Mutating a minibinder against a Lentisphaerota response regulator

The target was a DNA-binding response regulator from Lentisphaerota, possibly a single domain of the protein.

Target sequence: MKQITVLLADDHLVIRKGFRSLLETGGDFKVVGEAANGLQAVELALKLRPAVVVMDLSMPKLNGMEAARRILQQAAPPKVLILSAYDDDAYIEQAISLGASGYLIKQNSLDILSTAITEVYNGGSFYSPSIDKRLRDRQKGAPRQTHRSSRSGRKWKTDIHLT

Starting minibinder: MSEEERKKAGTIKRRLKKSIERLRKAKSDAPDKEKILKRRLNIANLIQDFLDNYLKNGIVSEEEIKDLEFMIFLVDEQGKKKQ

A model of the two together, with the target as the first chain:
């Protein structure tokens, strides 16, 4: 059984340990490291070479957006999945433009985090349902005839992002 | 640790006990949801271990109490979305 390797970056100990416990239940994931700040996240991503980094935005020393930017500039970088308490469009757009593979809202992430990590590991994109709805609604108003969202548009779980 | 923090920790402890009881019953009553409920129960037990160590050693900050409350909210609210 091949486990997806994950680095968790969040400066809140209880929250980070809770998500680690969630991921390690069931055997699909291995949390290979934990970072409490953005500089540590960049260092551990390089050293441990996880398949996926789950990244909080609000961290000391180096914020998560800048940490994601630096990680994504590494050779053969991990996939980066943002996990944030905030859903402002500017943060979401910045994360997408940096090449992050997903953006989850912490407040409703417990049941979808495992699916999101697997989807981005496999090369797709994943967004919390409310964010996904906002992105889809903008595509309806825009004349951009792209793949509605590249390869994840049809693979998103309907029951996760309808609300 | 302040008196306010101790009072909040007591409230958290009571809520957490109720959440664990509900999760154990739900897991027993719904074997088709065992994986999801096991994950939530594992998180609830972890929170209980943090809280027990906090009360014994008196070294939990207000920020950590807020983090405990957030994780309990996640465990309880995510269970409600399955209806």
């Amino acid at each position: 059984m091949k486990q997806i390797t994950v680095l968790l970056a969040d400066d809140h100990l209880v929250i980070r340990k809770g998500f680690r416990s969630l991921l390690e239940t069931g055997g699909d994931f291995k949390v290979v490291g934990e970072a409490a700040n953005g500089l540590q996240a960049v260092e551990l991503a390089l050293k441990l070479r996880p398949a996926v980094v789950v990244m909080d935005l609000s961290m000391p020393k180096l914020n998560g957006m800048e940490a994601a930017r630096r990680i994504l500039q590494q050779a053969a970088p991990p996939k980066v999945l943002i996990l944030s308490a905030y859903d402002d469009d500017a943060y979401i757009e910045q994360a997408i433009s940096l090449g992050a593979s997903g953006y989850l809202i912490k407040q409703n992430s417990l049941d979808i985090l495992s699916t999101a990590i697997t989807e981005v590991y496999n090369g797709g994109s994943f967004y919390s349902p409310s964010i996904d709805k906002r992105l889809r609604d903008r595509q309806k108003g825009a004349p951009r005839q792209t793949h509605r969202s590249s390869r994840s548009g049809r693979k998103w779980k309907t029951d996760i992002h309808l609300t | 640790m302040s008196e306010e923090e101790r009072k909040k920790a007591g409230t958290i402890k009571r809520r957490l006990k109720k959440s664990i009881e509900r999760l154990r019953k739900a897991k027993s009553d719904a074997p088709d949801k065992e994986k999801i409920l096991k994950r939530r129960l594992n998180i609830a037990n972890l929170i209980q271990d943090f809280l027990d160590n906090y009360l014994k050693n008196g070294i939990v900050s207000e920020e950590e109490i807020k983090d405990l409350e957030f994780m309990i909210f996640l465990v309880d609210e995510q269970g409600k979305k399955k209806q």

All structures were computed models of target and binder together, so the binding outcomes are predictions, not measurements.

The first step, L46V in the binder's second helix, was predicted to boost binding. Both leucine and valine rested against target K17, so the shorter side chain may simply have fitted that space better. The variant became the current lead.

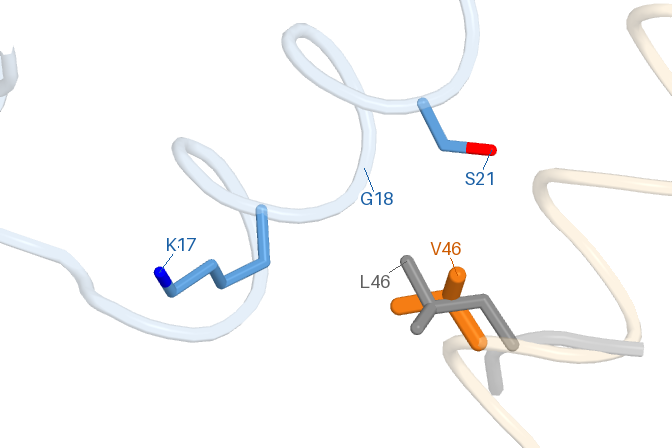
L46V beside target K17, G18 and S21, with the old side chain in gray, the new one in orange and target residues in blue. The close-ups each come from a single predicted structure, whose polar contacts are dashed; the text follows the consensus of the predictions, so the two can differ.

With Y54R, also in helix 2, predicted affinity was higher, and the mutation was kept. Tyrosine had lain against target V14, whereas arginine only grazed target L13. Binder V46 gained contact with target S21, and binder D67 with target V14, so the benefit may have come from neighbors settling closer.

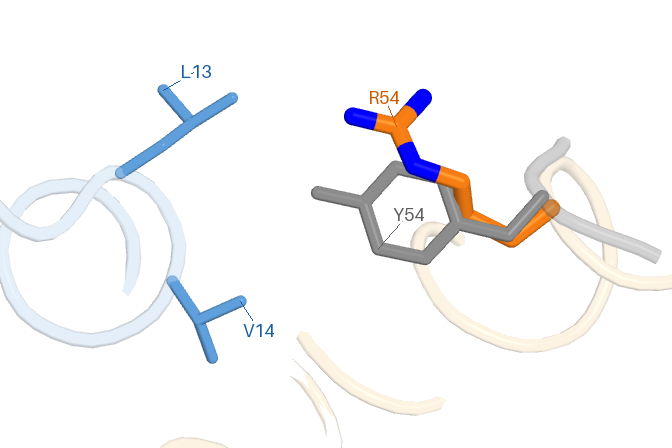
Y54R with target L13 and V14.

Q48E left predicted binding about the same and was not retained. Neither side chain at this helix 2 position made lasting contact with the target, which probably explains why the added charge mattered little.

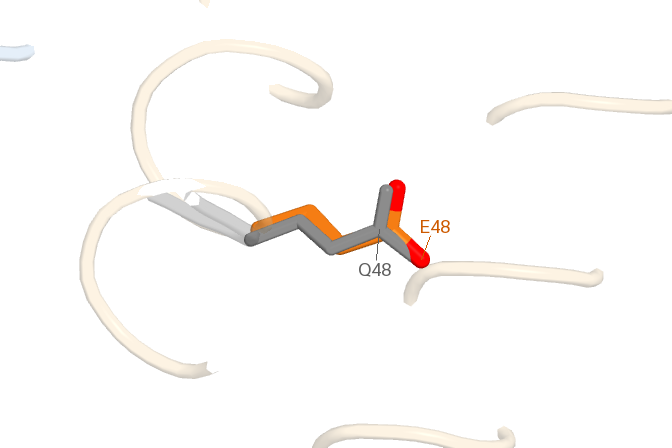
Q48E, with no target residue near enough to draw.

F70G, in helix 3, was predicted to diminish binding sharply. The phenylalanine ring had pressed against target I15, K106 and Q107, and the glycine variant could not be placed reliably on the target. Glycine removes that nonpolar surface and tends to loosen helices, either of which could account for the loss.

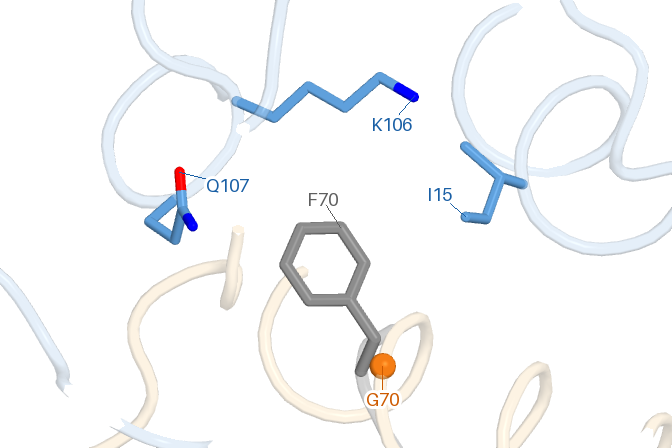
F70G laid onto the earlier design's pose, with target I15, K106 and Q107.

In silico, E63D performed much like the current lead, which stayed in place. In helix 3, glutamate had touched and hydrogen-bonded to target H12, but also sat near the like charge of target D11. The shorter aspartate made no persistent contact, perhaps shedding an attraction and a repulsion together.

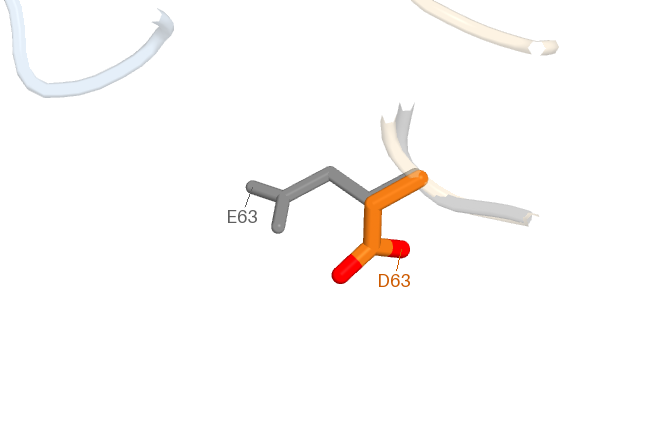
E63D, with the old binder laid onto the new pose and no target residue within drawing range.

The F50W+E63Y variant was expected to be a much weaker binder. In helix 2, F50 had covered target L13, V14 and K17, while tryptophan kept only the last two. Y63 did not engage target H12, and binder K38 lost contact with target T25. The larger indole may have fitted poorly, but neither mutation was tested alone.

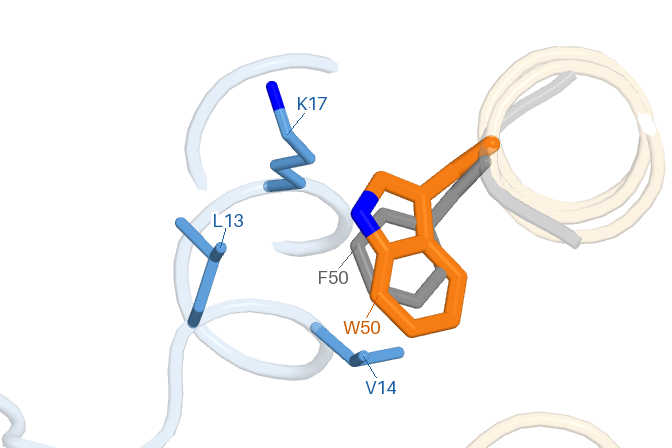
F50W with target L13, V14 and K17.

Predicted affinity was far lower with V75P. Valine had only brushed target L110, yet the proline variant had no dependable binding pose. Proline lacks the amide hydrogen needed for helical hydrogen bonding, so distortion of helix 3 was a likelier cause than the lost contact.

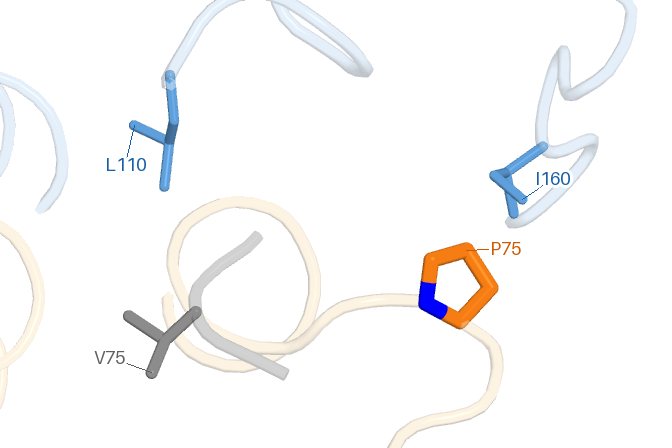
V75P laid onto the earlier design's pose, with target L110 and I160.

F73M made no appreciable difference to predicted binding and was set aside. This helix 3 phenylalanine had only skimmed target Q107, and methionine formed no regular contact. Unlike the ring at binder position 70, this one appeared dispensable.

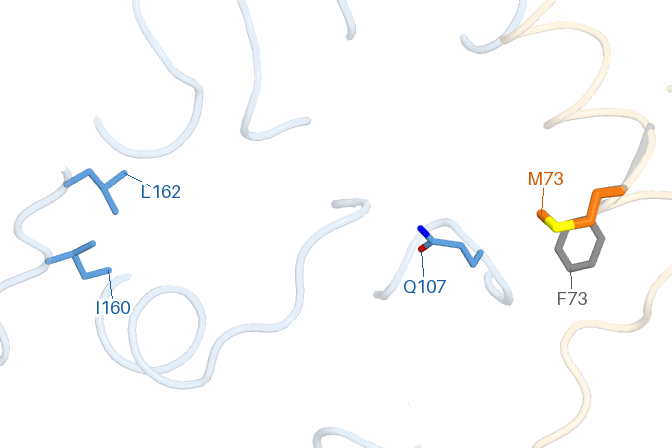
F73M with target Q107, I160 and L162.

K38Y+E63T roughly matched the current lead in silico without replacing it. In helix 2, tyrosine leaned on target T25 as lysine had. Threonine gave up the hydrogen bond to target H12, retaining a faint touch, but also removed the negative charge near target D11.

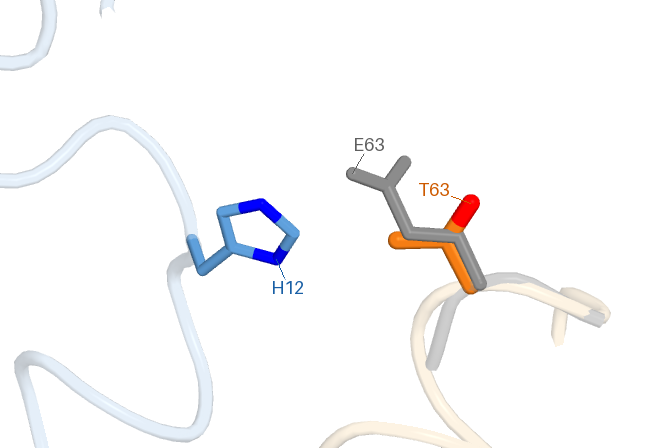
E63T with target H12.

On its own, E63Q also left predicted affinity essentially unchanged and was not adopted. Glutamine stayed against target H12, without the hydrogen bond or the repulsion from target D11. Again, the two changes may have offset each other.

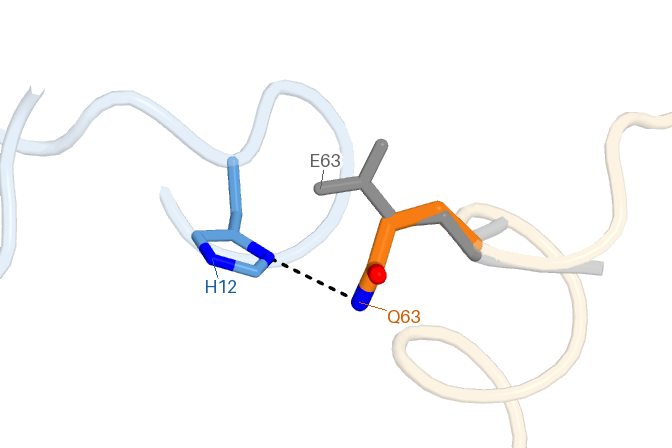
E63Q with target H12.

The combination R39Q+E63Q outperformed the current lead in silico and took its place. In helix 2, R39 had simply rested on target T25. Q39 kept that contact, added one with target L22, and hydrogen-bonded to both the L22 backbone and target S114. Binder K35 also gained a salt bridge to target D28, while Q63 lay against target H12 as in the previous step. Since E63Q alone had been neutral, the gain probably came from R39Q, whose amide can both donate and accept hydrogen bonds, although the pair may have acted together.

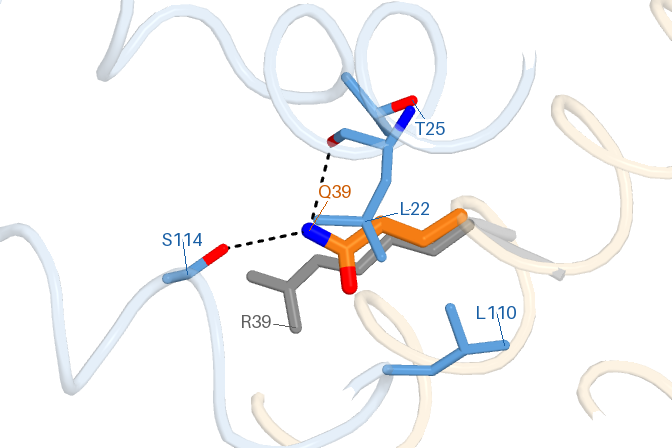
R39Q with target L22, T25, L110 and S114.

L16I+L55I was expected to bind about as well as the new lead and was not carried forward. These positions, in helices 1 and 2, made no sustained target contact before or after. Binder Q39 lost its hydrogen bond to target S114, suggesting that this bond was not essential.

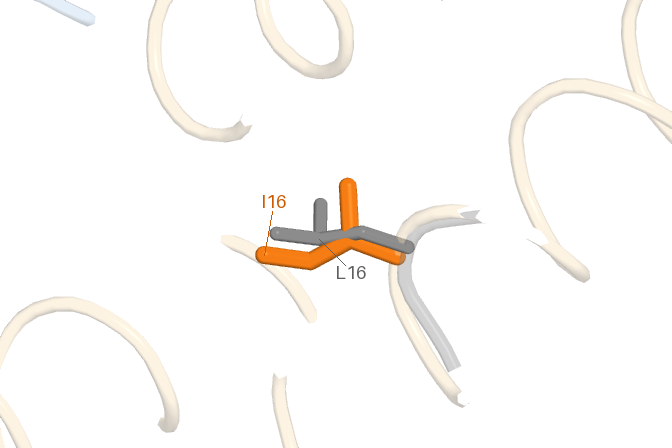
L16I, with no target residue close enough to show.

K18R underperformed the current lead in silico. Neither residue at this helix 1 position engaged the target consistently. Elsewhere, binder K35 lost its salt bridge to target D28, binder I36 its contact with target D111, and binder Q39 its bond to the target L22 backbone. These losses could explain the decline, but how so conservative a mutation produced them was unclear.

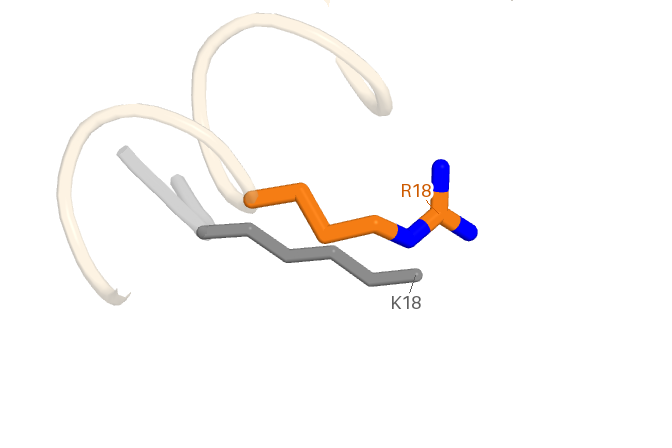
K18R, with no target residue nearby to draw.

Q39T+N42L was predicted to diminish binding greatly. The shorter T39 still touched target L22 but lost both hydrogen bonds and the contact with target T25. Binder N42 had formed a backbone hydrogen bond with target S21 and another bond to target T25, whereas leucine merely lay against S21. Binder V46 also parted from target K17. Dismantling this polar network on helix 2 was the likely cause, though the two mutations' shares could not be separated.

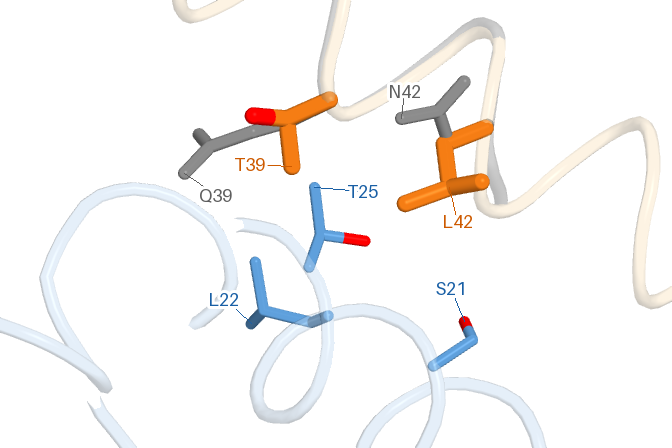
Q39T+N42L with target S21, L22 and T25, the old binder laid onto the new pose.

Predicted affinity held about level with R40L, and the current lead was kept. The mutation traded a salt bridge from helix 2 to target D111 for a slight touch on target L110. The bridge apparently contributed little, as is common for ion pairs exposed to water.

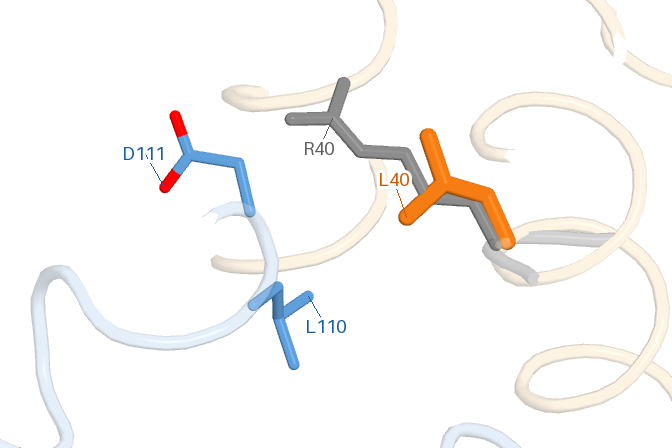
R40L with target L110 and D111.

R54K was likewise predicted to leave binding much as it was, and was not kept. Arginine's marginal contact with target L13 disappeared with lysine, supporting the idea that the earlier gain at this position had not depended on that contact.

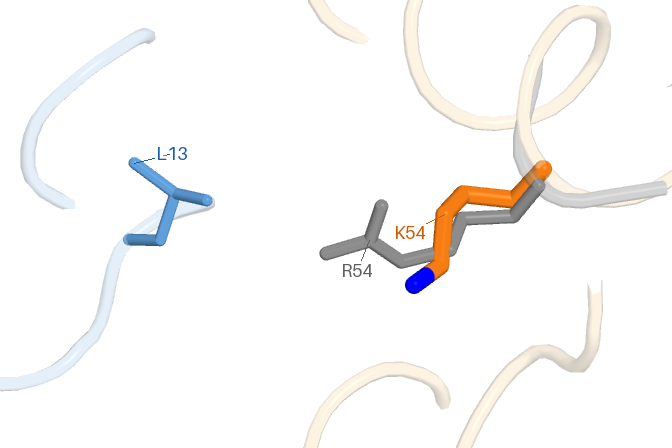
R54K with target L13.

L68N was expected to make a far weaker binder. Leucine in helix 3 had sat against target V14, and no trustworthy complex emerged with asparagine. A polar amide is a poor partner for valine and favors helices less than leucine does, so both the contact and the helix may have suffered.

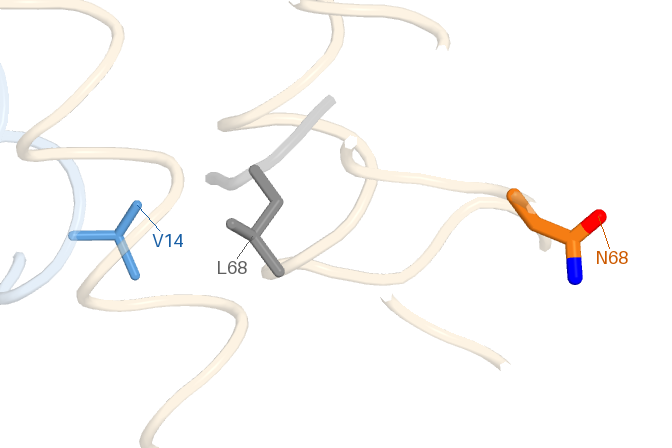
L68N laid onto the earlier design's pose, with target V14.

The best design overall carried R39Q+L46V+Y54R+E63Q. Its predicted affinity was far higher than that of the starting minibinder, and its interface was modeled with confidence.

Final minibinder: MSEEERKKAGTIKRRLKKSIERLRKAKSDAPDKEKILKQRLNIANVIQDFLDNRLKNGIVSEQEIKDLEFMIFLVDEQGKKKQ

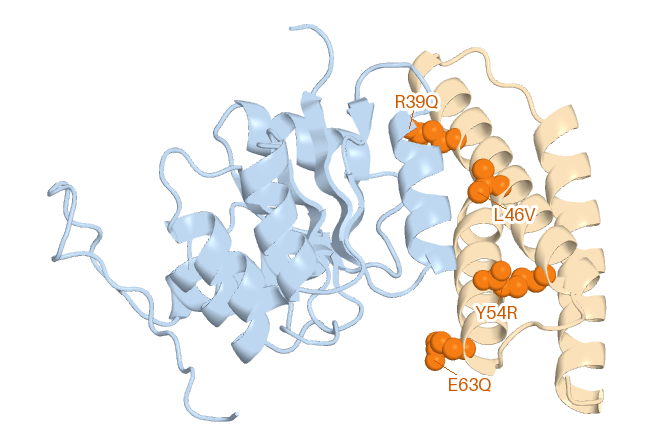
The whole final complex, with the target in pale blue, the binder in pale orange and side chains that differ from the start as orange spheres.

Taken together, the predictions favored a binder that laid nonpolar side chains from helices 2 and 3 across target L13, V14, I15, G18, L22 and L110. At binder positions 70 and 68, phenylalanine and leucine were strongly preferred to glycine and asparagine. Valine beat leucine at 46, and phenylalanine remained the safer choice at 50. Binder I43, M71 and L74 completed this surface and D67 hydrogen-bonded to target H12, though none of these four was varied.

Beside that patch, the predictions favored hydrogen-bonding amides at binder positions 39 and 42, facing target S21, T25 and the L22 backbone. Arginine or lysine suited binder position 54, while positions 40, 48, 63 and 73 tolerated the single mutations tried. They disfavored glycine at 70, proline at 75, a polar residue against target V14 at 68, removal of both amides, and even K18R away from the interface.